# Reading a minibinder interface, mutant by mutant

The target is a phage ABA sandwich domain-containing protein from a Bacillota bacterium.

Target sequence: MTTEEILKLQPSAELDACVAEIVYNYSVIWLNTGLGFYPFIWEKEAQKDSNRYNKLVGGHWITGVTRNGEATEIYGTIVPKYSQVVDNAWEVENEMNTRGWKIHLHRFGEGFNCYFYHAEKIKTTACSFSTNIAGAISKASLLAALEIFAQT

Starting binder sequence: MIKKLEKILKRLKKAVKAIEEADDPSLEETKKKALKRIKEVEKVIDQLKNDPENAPSKKDALGLYAQTQLMIQYVANQLPPGLAAEVVFAVD

Every structure and every effect on binding described here comes from computation, not experiment.

## Binder helices beside target L35 and Y38

T30, in the binder's second helix, only grazes target L35. Is T30I predicted to improve binding over the starting design?

Result: Yes, predicted binding improves, and this mutant becomes the parent, the best design so far and the base for further changes. I30 still only grazes L35, while binder Q67 gains a hydrogen bond to the backbone of target T33. A nonpolar side chain may suit a leucine neighbour better, though so light a contact explains little.

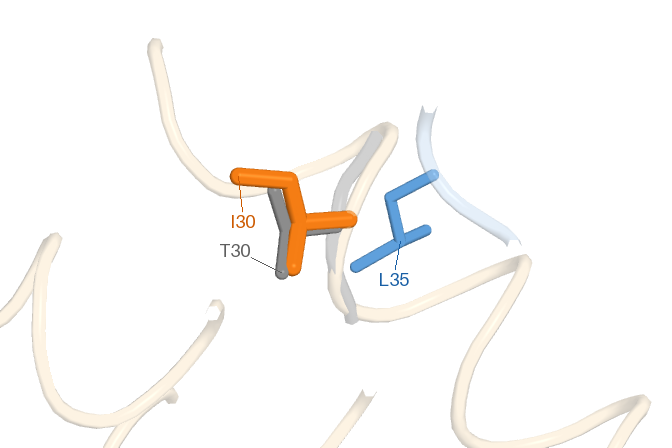
T30I beside target L35, with the old side chain in gray, the new one in orange and target residues in blue. Each close-up shows one of several predicted models, with close polar atoms joined by dashes; the text counts only contacts that most of the models share.

Y74, in the binder's third helix, rests against target T33, L35 and Y38. Would Y74E be expected to disrupt binding?

Result: Yes, severely, and the parent stays. The mutant has no reliable modelled placement on the target. Glutamate probably fails because it replaces a broad ring with a charge that is costly to bury against a largely nonpolar patch.

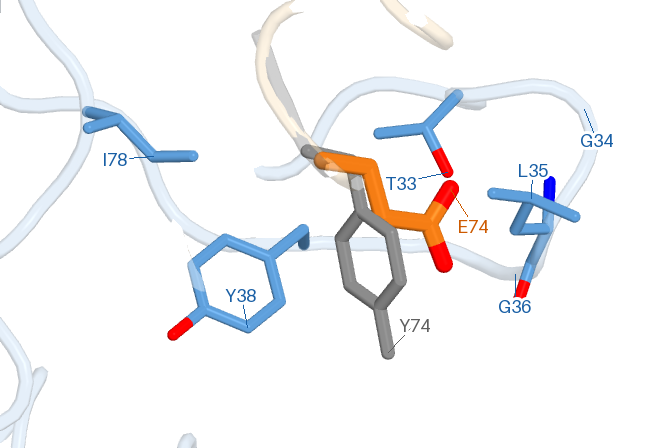
Y74E laid onto the parent's pose, with target T33, G34, L35, G36, Y38 and I78.

Binder N77, further along the third helix, hydrogen-bonds to target Y38 and lies against I78 and K81. Is N77Q predicted to bind more tightly than the parent?

Result: Yes, it is modelled as tighter and becomes the parent. Q77 keeps the packing and hydrogen-bonds to the backbone of target V79, a reach its extra methylene plausibly allows. Binder Y74 takes over the bond to Y38 and adds contact with I78. Binder Q67 trades its bonds to the target's N32 and T33 backbone for one to the N32 side chain.

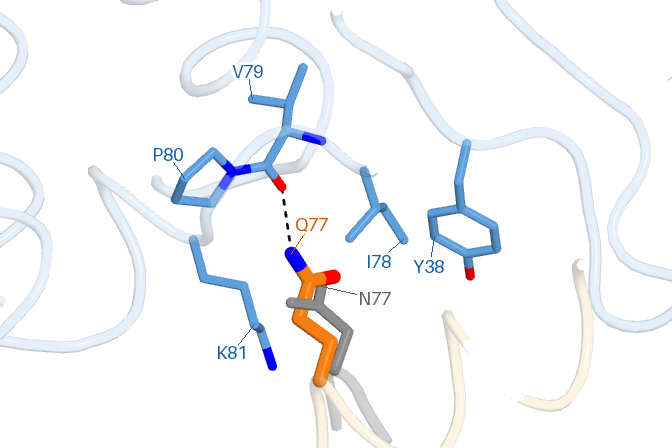
N77Q with target Y38, I78, V79, P80 and K81.

Binder I30 brushes target L35, and L70 nestles among target L31, T33, F40 and I62. Binder Y74 covers target T33, L35, Y38 and I78, while A90, in a binder loop, makes no lasting contact. Does I30V/L70I/Y74T/A90G make the binder less sticky in the model?

Result: Yes, predicted binding falls steeply, and the parent is kept. No dependable pose emerges. Reshaping residue 70 while making residue 74 smaller and polar could spoil the central packing, but the four changes cannot be judged separately.

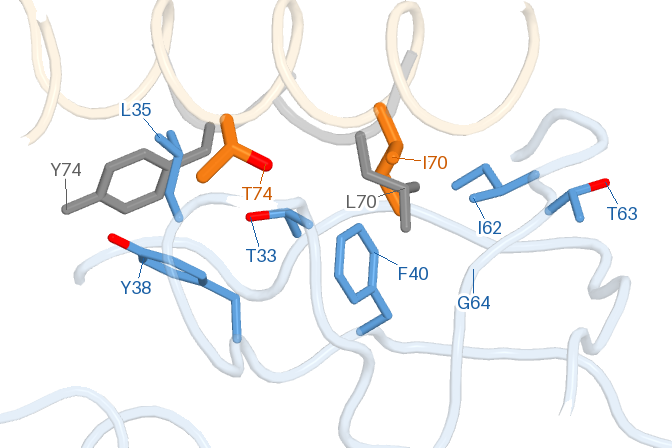
L70I and Y74T with target T33, L35, Y38, F40, I62, T63 and G64.

## The third helix from target N32 to K81

Binder Q67 hydrogen-bonds to target N32 and lies along N32, T33 and G34. Does Q67N weaken or strengthen the predicted association?

Result: It weakens the predicted association, so the parent stands. N67 bonds to the backbone of N32 but loses the packing along this stretch. In this parent, the shorter amide apparently covers too little surface.

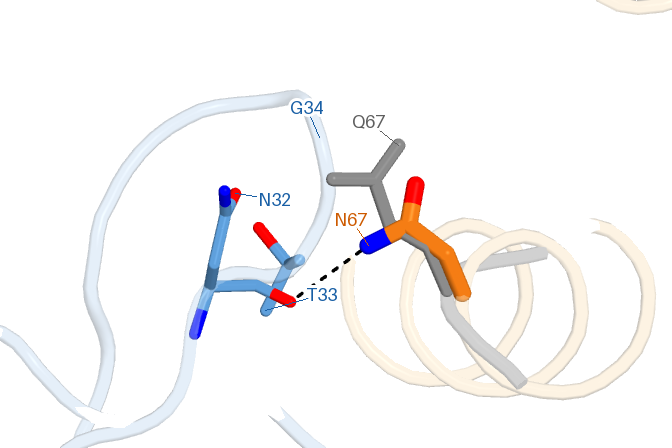
Q67N with target N32, T33 and G34.

Binder M71 leans on target G34 and L35, and Q73 skims target F40, I62 and I78. Binder Q77 meets target I78 and K81 and bonds to the V79 backbone, while V91 has no regular partner. Going by the prediction, would you regret ordering M71K/Q73L/Q77V/V91S?

Result: Probably, since computed binding is far worse, and the changes are dropped. The model cannot place this mutant with confidence. Lysine brings a charge beside L35, and valine cannot make glutamine's side-chain hydrogen bond. Either might contribute, but neither is isolated here.

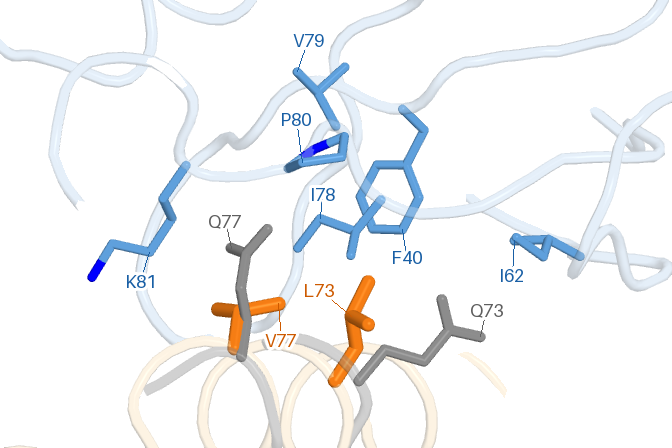
Q73L and Q77V laid onto the parent's pose, with target F40, I62, I78, V79, P80 and K81.

Binder L70 sits against target L31, T33, F40 and I62. Compared with the parent, does L70F have better predicted binding?

Result: No, predicted binding declines sharply, and leucine stays. The mutant yields no trustworthy pose. Both side chains are hydrophobic, so the likely problem is shape: a rigid, larger ring may not fit where leucine does.

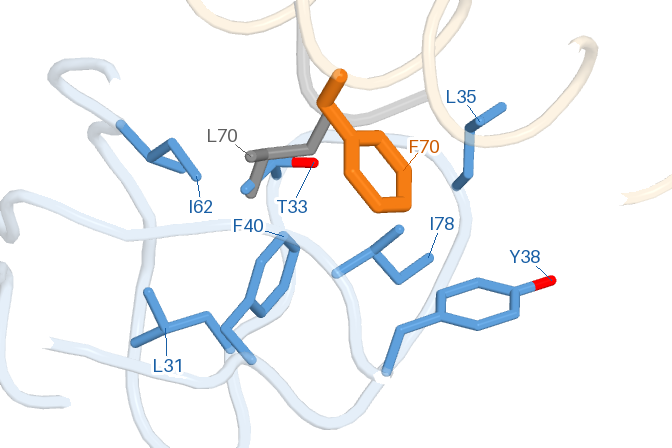
L70F with target L31, T33, L35, Y38, F40, I62 and I78.

Binder Q77 touches target I78 and K81 and bonds to the backbone of V79. Would Q77R disrupt binding in the model?

Result: Yes, predicted binding is badly disrupted, and the parent is unchanged. How the mutant would sit is uncertain. Arginine can donate hydrogen bonds, but it may overshoot the V79 backbone, and its positive charge would lie near that of K81.

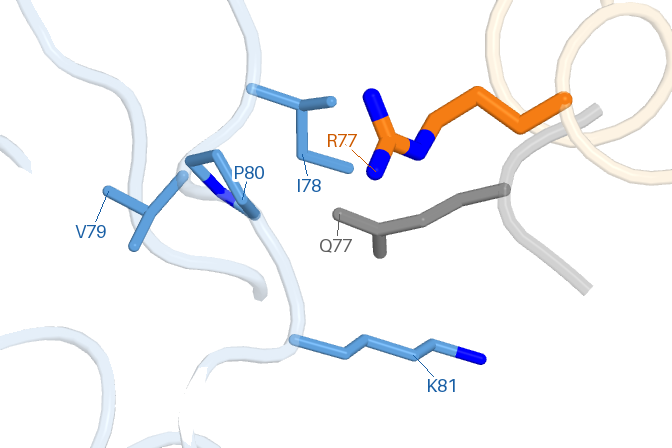
Q77R with target I78, V79, P80 and K81.

Binder Q67 runs along target N32, T33 and G34, hydrogen-bonding to N32. Is Q67M expected to bind more tightly than the parent?

Result: No, predicted binding is much weaker, and the change is discarded. M67 makes only glancing contact with N32 and T33. Methionine is close to glutamine in size but lacks its amide, which suggests that hydrogen bonding helps hold this side chain against the target.

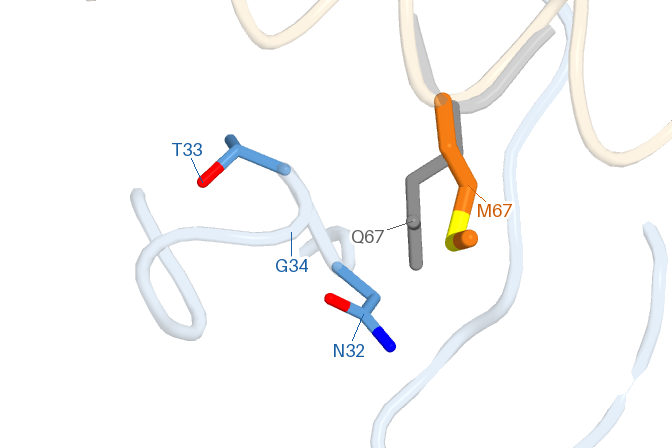
Q67M with target N32, T33 and G34.

## The patch around target Y38 and the binder's tail

Binder Y74 contacts target T33, L35, Y38 and I78 and hydrogen-bonds to Y38, whereas A90 has no steady partner. With Y74V/A90I, is the binder predicted to become less sticky?

Result: No, it is modelled as stickier, and this mutant becomes the parent. V74 keeps T33, L35 and Y38 but gives up I78 and the hydrogen bond, and I90 finds no lasting contact. Binder I30 now presses on target L35, while binder Q67 stops packing against target N32. A compact valine may let the helices settle around L35, although this pair alone cannot show which change matters.

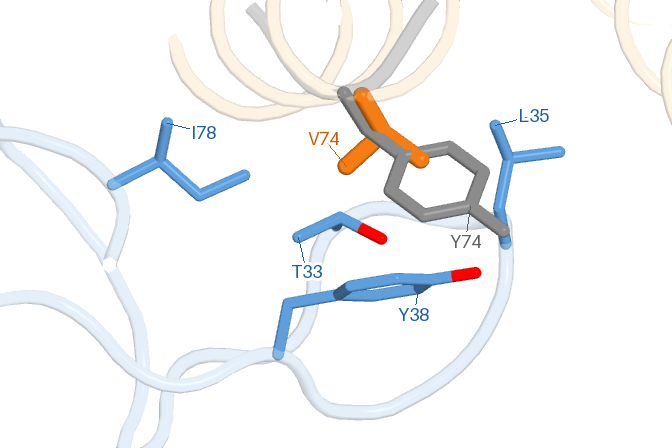
Y74V with target T33, L35, Y38 and I78.

Binder V74 rests on target T33, L35 and Y38. Does V74Y, with I90 left in place, weaken or strengthen the modelled association?

Result: It greatly weakens the modelled association, so valine stays. Tyrosine touches the same three residues and regains its bond to Y38, but binder I30 no longer packs against L35. This isolates valine's benefit when I90 is present. Close nonpolar fit seems to be worth more here than the extra hydrogen bond.

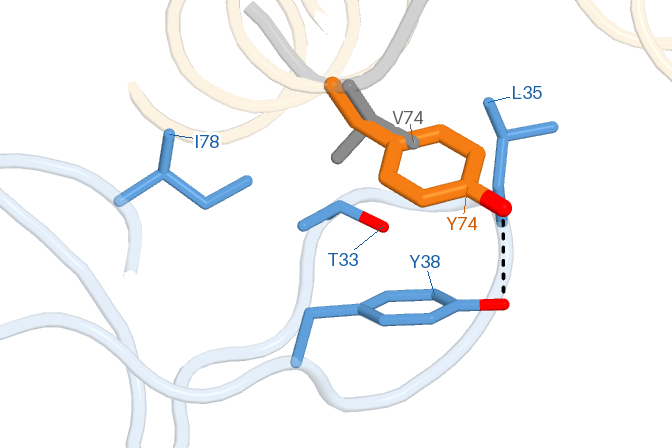
V74Y with target T33, L35, Y38 and I78.

I90, in the loop at the binder's tail, makes no consistent contact with the target. On predicted binding, is I90L an order you would regret?

Result: Not really, as predicted binding is about the same, and the parent keeps I90. L90 has no consistent contact either, so exchanging these similar side chains presumably leaves the interface alone.

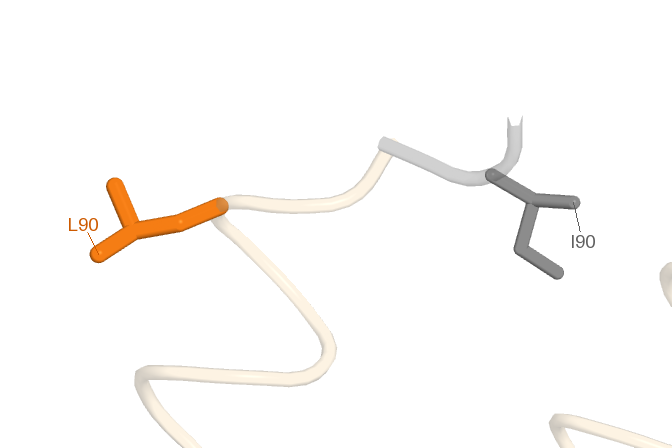
I90L with the old binder laid onto the new pose, and no target residue near enough to be drawn.

Binder Q67 bonds to target N32 and lies on T33 and G34, and binder Q73 bonds to target H60. A85 and I90, both in binder loop positions, lack steady contacts. Does Q67N/Q73A/A85P/I90L improve predicted binding over the parent?

Result: Yes, predicted binding improves, and all four changes pass into the new parent. N67 bonds to the N32 backbone, A73 loses the H60 bond and just brushes target I78, and P85 and L90 have no stable partners. These contacts do not explain the gain. Alanine favors helices and proline stiffens loops, which might help, but no single change can be credited. Q67N alone was unfavorable in an earlier parent, so either its effect depends on context or the other changes outweigh it.

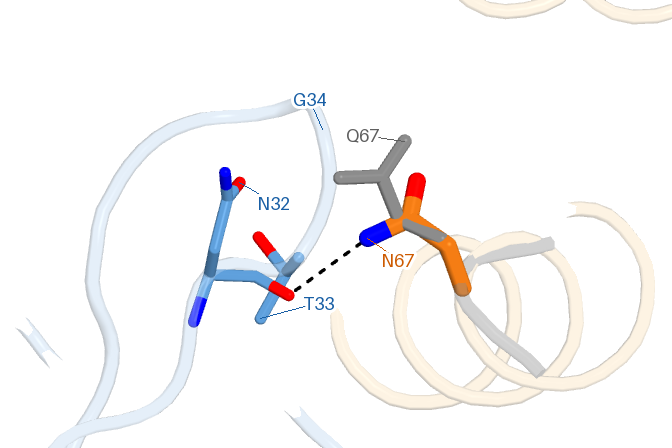
Q67N with target N32, T33 and G34.

## The third helix across target T33, L35 and F40

Binder V74 meets target T33, L35 and Y38, while Q77 lies on target I78 and K81 and bonds to the V79 backbone. Would V74Y/Q77N be predicted to disrupt binding?

Result: Yes, heavily, and the parent is retained. The modelled binder shifts. Y74 touches the same three residues, and N77 packs against Y38, I78 and K81, bonding to Y38 and, through backbone, to K81. However, the bonds from binder N67 to target N32 and from binder Q78 to target K81 disappear along with the V79 bond. The loss agrees with the earlier preferences for valine and glutamine.

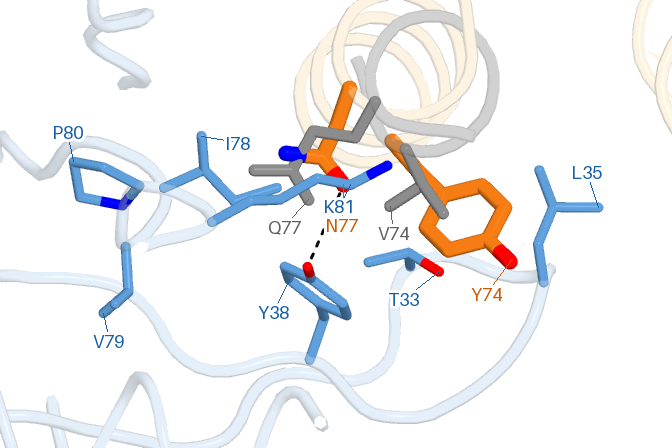
V74Y and Q77N with target T33, L35, Y38, I78, V79, P80 and K81.

Binder V74 sits on the patch formed by target T33, L35 and Y38. Is V74A computed to bind more tightly than the parent?

Result: No, computed binding is far weaker, and V74 remains. Alanine touches the same residues, but the binder moves. Binder Q77 gains a backbone bond to target K81, and binder Q78 switches its bond from K81 to Y38. Binder A66 leaves target T63, and binder N67 loses its bond to target N32. Alanine probably underfills the patch, so position 74 can be too small as well as too large.

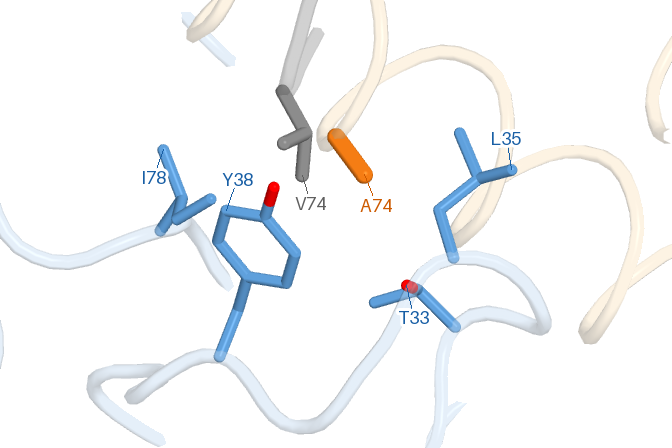
V74A with target T33, L35, Y38 and I78.

Binder L70 contacts target L31, T33, F40 and I62, and V74, one turn along, contacts T33, L35 and Y38. Does L70M/V74I leave the binder less sticky in the prediction?

Result: Yes, it is predicted to be much less sticky, and neither change is kept. No convincing pose is found. Both changes preserve hydrophobicity, which points to shape, though either or both could be responsible.

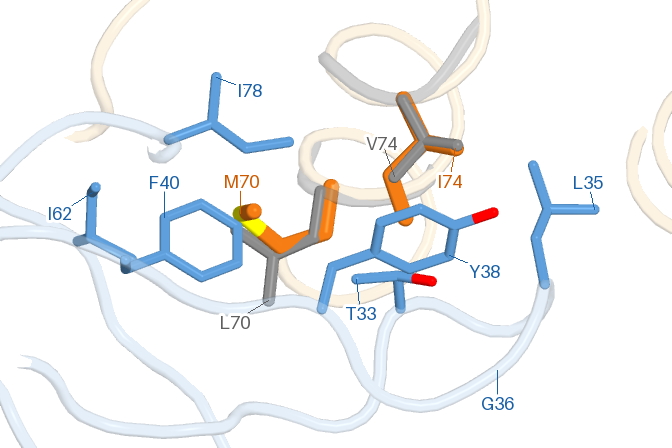
L70M and V74I laid onto the parent's pose, with target T33, L35, G36, Y38, F40, I62 and I78.

Binder L70 fits among target L31, T33, F40 and I62. Its neighbour M71 lies over target G34 and L35 and shares a backbone-to-backbone hydrogen bond with T33. Does L70E/M71W weaken or strengthen the predicted association?

Result: It drastically weakens the predicted association, and the parent holds. The binder's placement becomes unreliable. Glutamate would put a charge in a hydrophobic site, and tryptophan could crowd the target loop, but their shares of the loss are unknown.

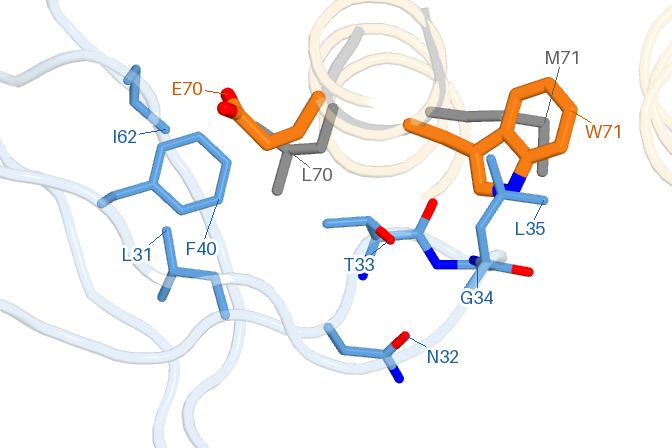
L70E and M71W laid onto the parent's pose, with target L31, N32, T33, G34, L35, F40 and I62.

Binder N67 bonds to the backbone of target N32, while M71 covers target G34 and L35 and bonds backbone to backbone with T33. Judging by the model, would you regret ordering N67S/M71P?

Result: Probably, because predicted binding is much worse, and the parent stays. The model settles on no credible pose. Proline lacks a backbone NH and tends to break helices, while serine may be too short to reach N32. Neither effect is tested alone.

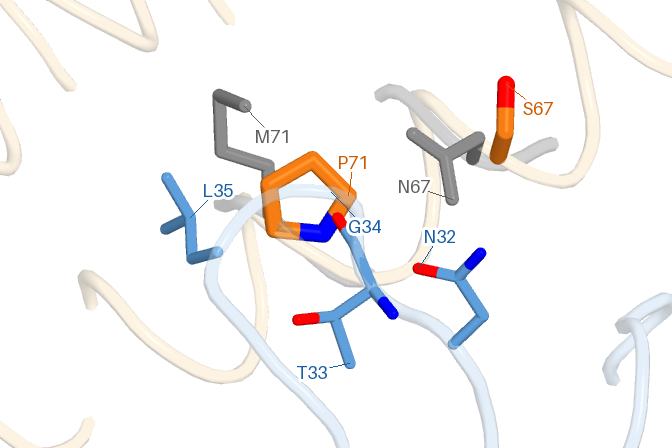
N67S and M71P with target N32, T33, G34 and L35.

## What the target wants from a binder

The best design is the Q67N/Q73A/A85P/I90L mutant, which differs from the start by T30I/Q67N/Q73A/Y74V/N77Q/A85P/A90L. Its predicted binding is far better than the starting design's, and its interface is modelled with confidence.

Best binder sequence: MIKKLEKILKRLKKAVKAIEEADDPSLEEIKKKALKRIKEVEKVIDQLKNDPENAPSKKDALGLYANTQLMIAVVAQQLPPGLAPEVVFLVD

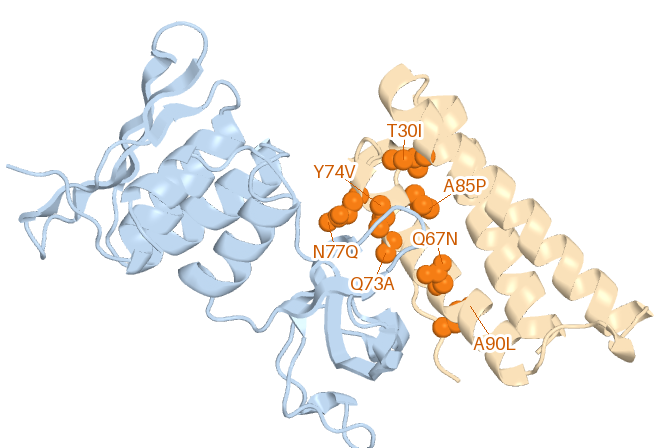
The whole final complex, with the target in pale blue, the binder in pale orange and side chains that differ from the start as orange spheres.

The predictions favor a third helix with a closely fitted nonpolar centre. Position 70 prefers leucine against target L31, T33, F40 and I62. Position 74 prefers valine on target T33, L35 and Y38, ahead of both tyrosine and alanine. Binder M71 covers target G34 and L35, and binder I30 and K33 also pack against L35. Methionine is the cautious choice at 71, since its replacements were tried only in combinations.

On either side of this centre, the predictions favor neutral amides. Position 77 does best with glutamine, which reaches the target's V79 backbone. Position 67 suits an amide that bonds to target N32: glutamine wins the direct comparison, although the best design carries asparagine. Binder A66 on target T63, Q78 bonded to target K81, and F89 on target H60 and I62 complete the modelled interface, but their importance is untested.

The predictions argue against phenylalanine at 70, glutamate or a poorly sized side chain at 74, arginine at 77 and methionine at 67. A charge at 70 or a proline at 71 also looks risky, on evidence from combined changes only. Overall, they favor snug fit over added bulk, and an extra hydrogen bond may not repay the packing it displaces.